# Point mutations in a nanobody against a Methylococcales copper-binding protein

The target is a copper-binding protein from Methylococcales.

Target sequence: MYKMMTVAFMALLAMGTAQATEHHSGHGGGAMGGGGGGGACMKPKLAKFFPENMATAAPESEISFVVININHPDQIEVTIKGIEVEAQAEFKDPFYLVKAKLPASLRNTVARINVKVNAKSPHCENTAGWLVKISE

Starting nanobody sequence: EVQLVESGGGLVQAGGSLRLSCAASGFTVSDYFMGWYRQAPGKQRVVVASIFDTGFLQYANSVKGRFTISRDNAKNTVYLQMNSLKPEDTAVYYCARFAFEGGRFSRSWGQGTQVTVSS

All structures and binding outcomes described here come from computation, not from experiment.

(1) G102I adds a branched side chain to the binder's CDR3, where the glycine only grazes target F50. The modelled interaction is about as strong as in the starting design, which remains the incumbent, the best design so far and the basis of the next variant. The isoleucine makes no closer contact with target F50, and binder F56 leaves target I68 as the pose shifts.

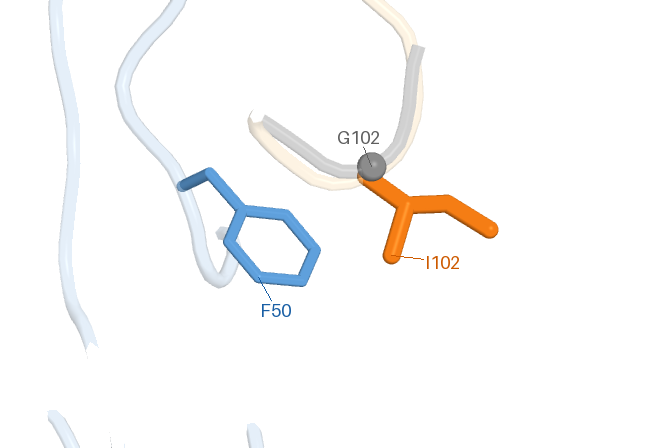
G102I is shown with target F50, with the old residue in gray, the new one in orange and the target in blue. The close-ups each come from a single predicted structure, whose polar contacts are dashed; the text counts only contacts that most of the models share.

(2) F33Y adds a hydroxyl to a CDR1 ring that rests against target K48. The predicted effect is neutral, and the mutation is dropped. The tyrosine keeps that contact and also reaches target F95, but binder F56 loses target I68, so gain and loss may cancel.

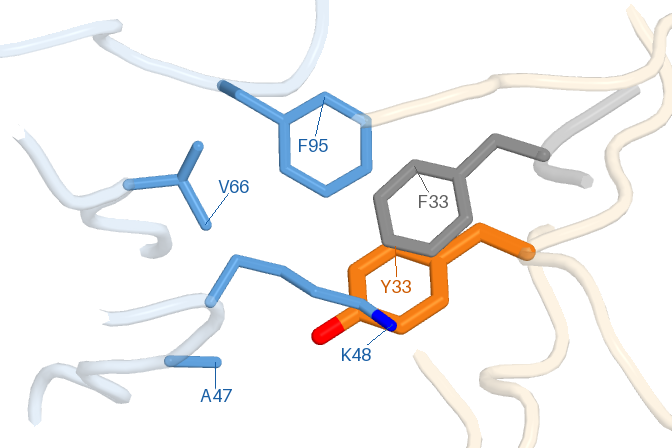
F33Y is shown with target A47, K48, V66 and F95.

(3) R107K changes a CDR3 arginine that hydrogen-bonds to the backbone of target D93. It is expected neither to help nor to hurt, and the arginine stays. The lysine only brushes target D93, suggesting that the bond is dispensable when a long, positively charged side chain remains.

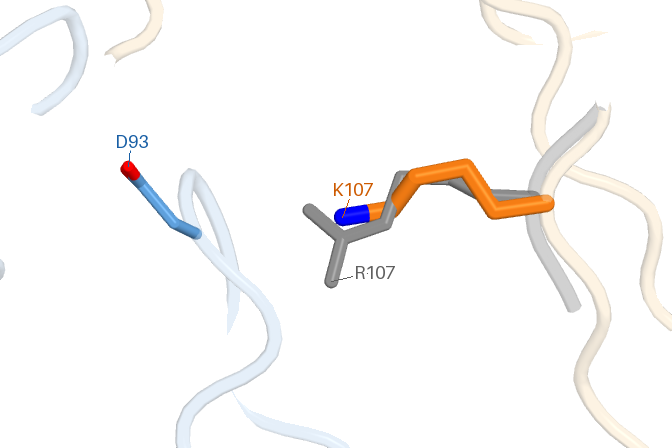
R107K is shown with target D93.

(4) L57Y alters a CDR2 residue that has no persistent contact with the target. Predicted binding hardly moves, and the incumbent stands. The tyrosine finds no steady partner either. In the shifted pose, binder V47 leaves target P94, binder F56 leaves target I68 and binder R107 loses its hydrogen bond, all at no evident net cost.

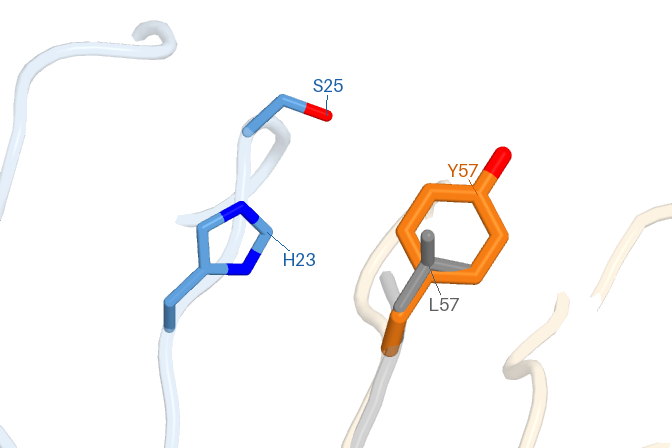
L57Y is shown with target H23 and S25.

(5) D31W puts a large aromatic group in CDR1, where the aspartate is in marginal contact with target K48. The modelled interaction is essentially unchanged, so the aspartate is kept. The tryptophan is just as peripheral, which may explain why its size matters little. Binder F33 gains contact with target V66, while binder R107 again loses its bond.

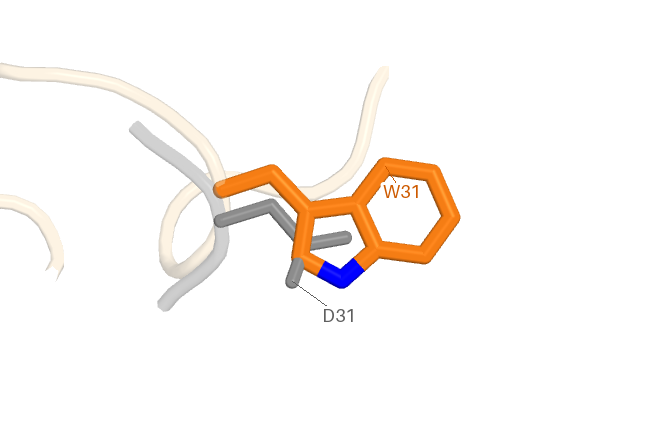
D31W is shown with no target residue near enough to draw.

(6) F56M replaces a CDR2 ring lying against target K45 and I68. There is no clear predicted effect, and the variant is set aside. Methionine holds both contacts, although the bond from binder R107 lapses. A flexible hydrophobic chain seems able to stand in for the ring here.

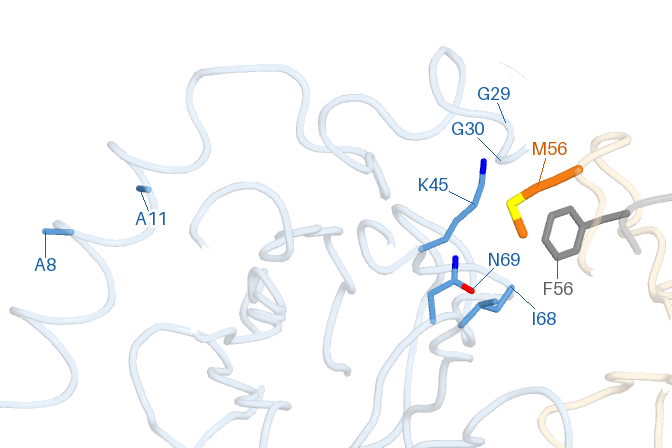
F56M is shown with target residues including K45, I68 and N69.

(7) G103T changes a CDR3 glycine that lightly touches target F50, S64 and K99. The modelled interaction gets much stronger, and this variant becomes the incumbent. The threonine settles against all three residues and target E62. It forms a hydrogen bond with that glutamate, and a backbone hydrogen bond links it to target K99. Its methyl and hydroxyl groups probably suit this partly polar patch, filling space that glycine leaves empty, and it may also stiffen the loop.

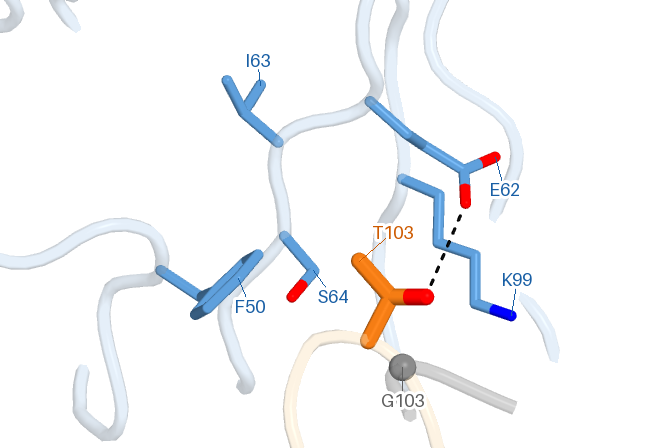
G103T is shown with target F50, E62, I63, S64 and K99.

(8) F33V shrinks the CDR1 side chain that leans on target K48. The predicted effect is positive, making F33V+G103T the incumbent. The valine scarcely reaches that lysine, and the pose moves binder F52 off target K45 and binder Q58 off target I68. These losses do not explain the gain. Since tyrosine is neutral here, one possibility is that either ring hinders the best seating of the binder.

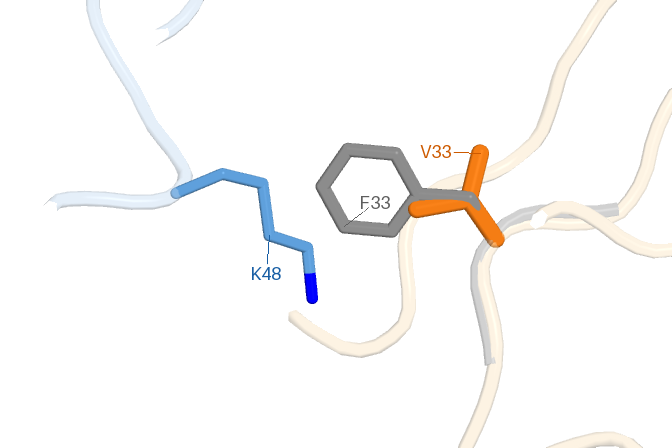
F33V is shown with target K48.

(9) F52M replaces a CDR2 phenylalanine that sits against target A47 and I68. This mutation is expected to hurt and is not kept. Methionine touches the same residues, but binder F56 loses target I68. A rigid ring may cover this nonpolar patch, and support its neighbor, better than a flexible chain does.

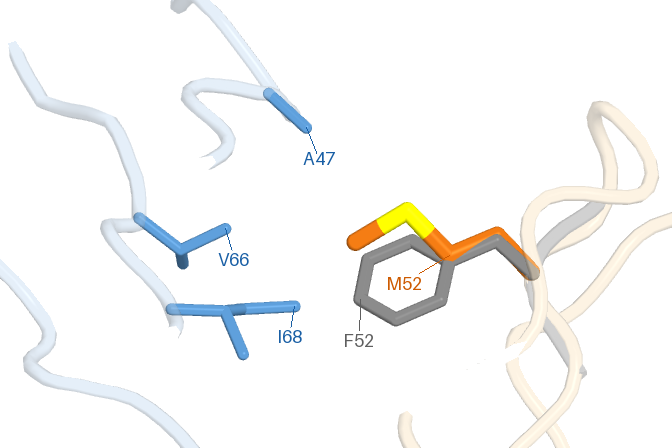
F52M is shown with target A47, V66 and I68.

(10) F56Y adds a hydroxyl to the CDR2 ring that contacts target K45 and I68. Predicted binding is level with the incumbent, which is retained. Both contacts survive, as they do with methionine, so the position appears to accept a range of large, mostly nonpolar side chains.

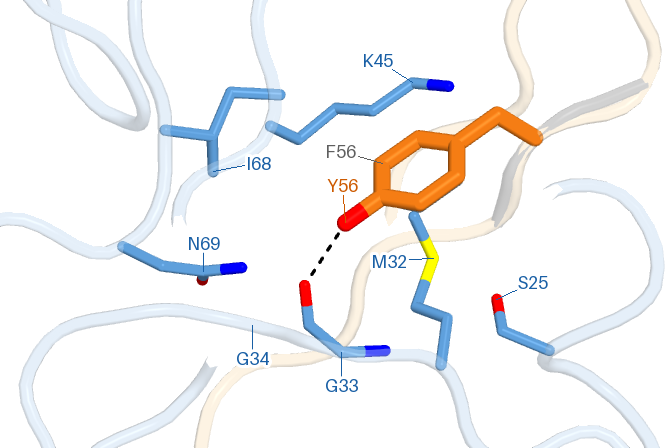
F56Y is shown with target residues including K45, I68 and N69.

(11) R107G removes the CDR3 side chain that bonds to the backbone of target D93. The modelled interaction gets weaker, and the arginine stays. Glycine makes no lasting target contact, and binder F98 loses target P94, although binder F52 picks up target F95. Earlier variants lose the same bond without penalty, so the likelier cause is a more flexible loop or the absence of the long, charged chain that lysine preserves.

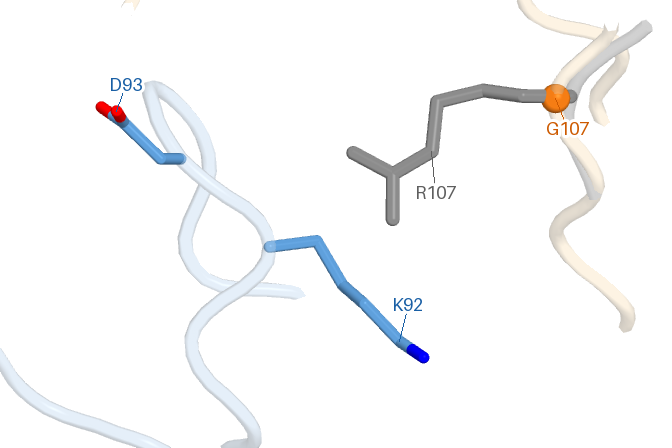
R107G is shown with target K92 and D93.

(12) F98D puts a small acidic residue in place of a CDR3 ring packed against target P94 and F95. The mutation is expected to help, and the incumbent becomes F33V+F98D+G103T. The aspartate only skims target F95, but in the new pose binder T103 reaches target I63 and binder F105 reaches target L97. The benefit is probably indirect, with the loss of bulk letting the rest of CDR3 lie closer to the target's strands.

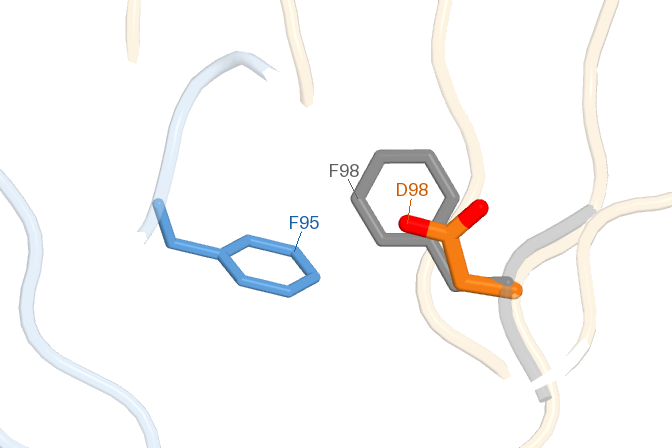
F98D is shown with target F95.

(13) F52T shortens the CDR2 residue that now contacts target A47, K48 and I68. The predicted effect is negative, so the incumbent holds. Threonine has no stable contact with the target, and binder T103 stops packing against target K99. Together with the methionine result, this suggests that position 52 needs both the reach and the flat shape of a ring.

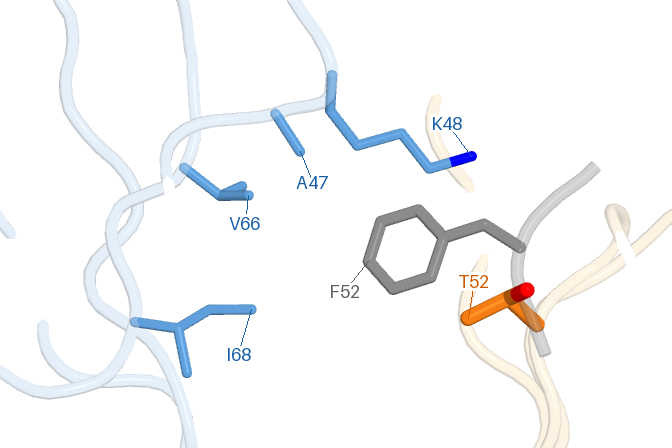
F52T is shown with target A47, K48, V66 and I68.

(14) F100Y adds a hydroxyl to a CDR3 ring set among target K48, V66 and F95. The result is a weaker modelled interaction, and the variant is discarded. Tyrosine keeps the first two partners but loses target F95 as the pose shifts. This largely nonpolar site may be unable to accommodate the hydroxyl without displacing the ring.

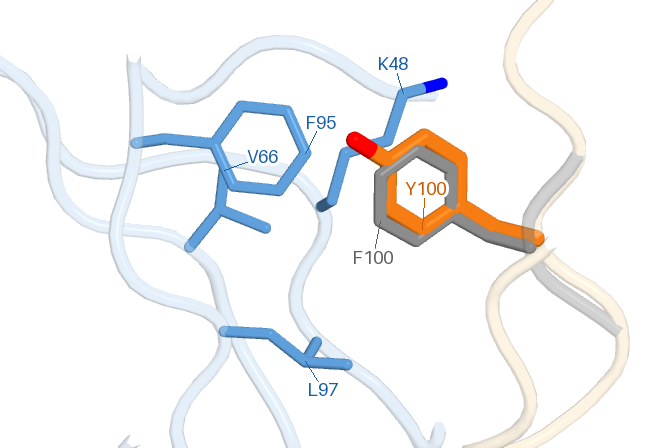
F100Y is shown with target K48, V66, F95 and L97.

(15) Y59H changes a CDR2 tyrosine that lacks any consistent target contact. The prediction is about the same, and the tyrosine is kept. Although the pose moves, histidine does not engage the target either, as would be expected of a position outside the main interface.

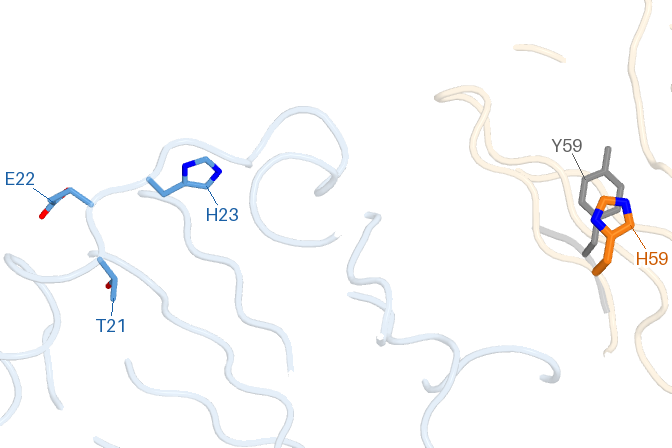
Y59H is shown with target T21, E22 and H23.

(16) F105N substitutes a small amide for the CDR3 ring that covers target K92, F95 and L97. The predicted effect is strongly negative, and the incumbent is unchanged. Asparagine makes only glancing contact with all three, and binder T103 loses target I63, while binder Q58 regains target I68. A short polar group probably cannot bury the surface formed by the target's ring, leucine and lysine stem.

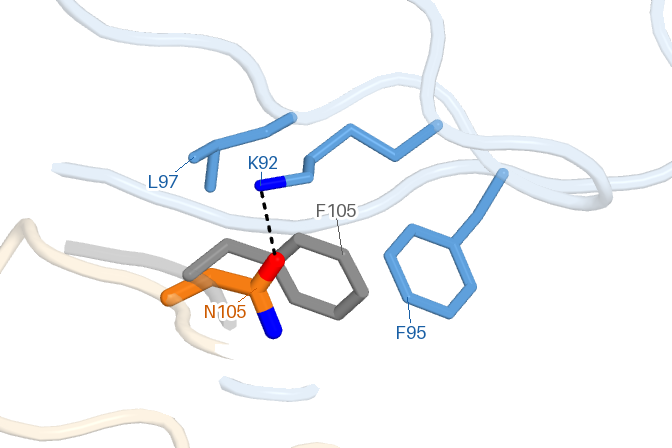
F105N is shown with target K92, F95 and L97.

(17) F100I exchanges the CDR3 ring that touches target K48, V66 and F95 for a branched aliphatic chain. It is expected to hurt and is not carried forward. Isoleucine misses target V66, and binder T103 loses its hydrogen bond to target E62 and its contact with target I63. A new backbone hydrogen bond between binder G102 and target S64 does not compensate. With tyrosine also disfavored, the site seems to select for shape as well as hydrophobicity.

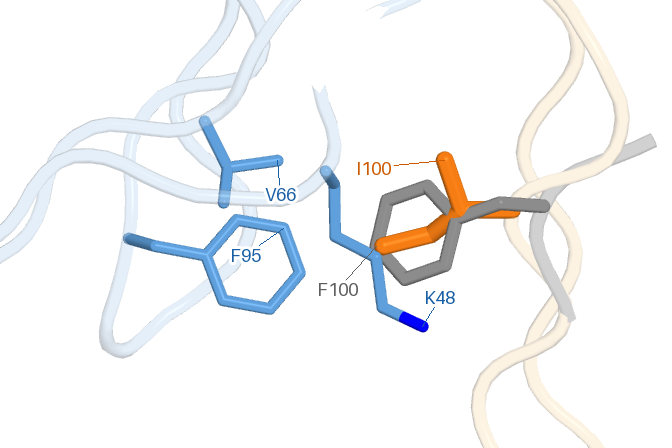
F100I is shown with target K48, V66 and F95.

The best design overall is F33V+F98D+G103T. Its modelled interaction is much stronger than that of the starting design, and its interface is predicted with confidence.

Final sequence: EVQLVESGGGLVQAGGSLRLSCAASGFTVSDYVMGWYRQAPGKQRVVVASIFDTGFLQYANSVKGRFTISRDNAKNTVYLQMNSLKPEDTAVYYCARDAFEGTRFSRSWGQGTQVTVSS

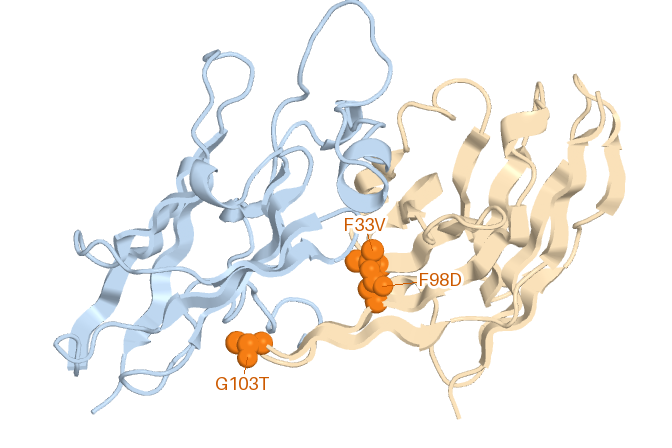
The final complex is shown with the target in pale blue, the binder in pale orange and the side chains of F33V+F98D+G103T as orange spheres.

The predictions favor a binder that lays three phenylalanines across the target's strands and adjoining loops. Binder F52 covers target A47, K48 and I68, binder F100 meets target K48, V66 and F95, and binder F105 covers target K92, F95 and L97. They also favor threonine at binder position 103, where a small side chain can both pack and hydrogen-bond near target E62 and K99. Around this core, binder D53 forms a salt bridge with target K48, and binder framework residues Y37 and V47 hold the target loop at D93, although no variant tests these three positions.

More bulk is not always preferred: valine at binder position 33 and aspartate at 98 both outrank phenylalanine despite touching the target less. Binder position 56 accepts phenylalanine, methionine or tyrosine, and 107 accepts arginine or lysine, while the mutations tried at 31, 57, 59 and 102 make little predicted difference. The changes to avoid are glycine at 107, a hydroxyl on the ring at 100, and loss of the ring at 52, 100 or 105, with asparagine at 105 carrying the largest predicted penalty.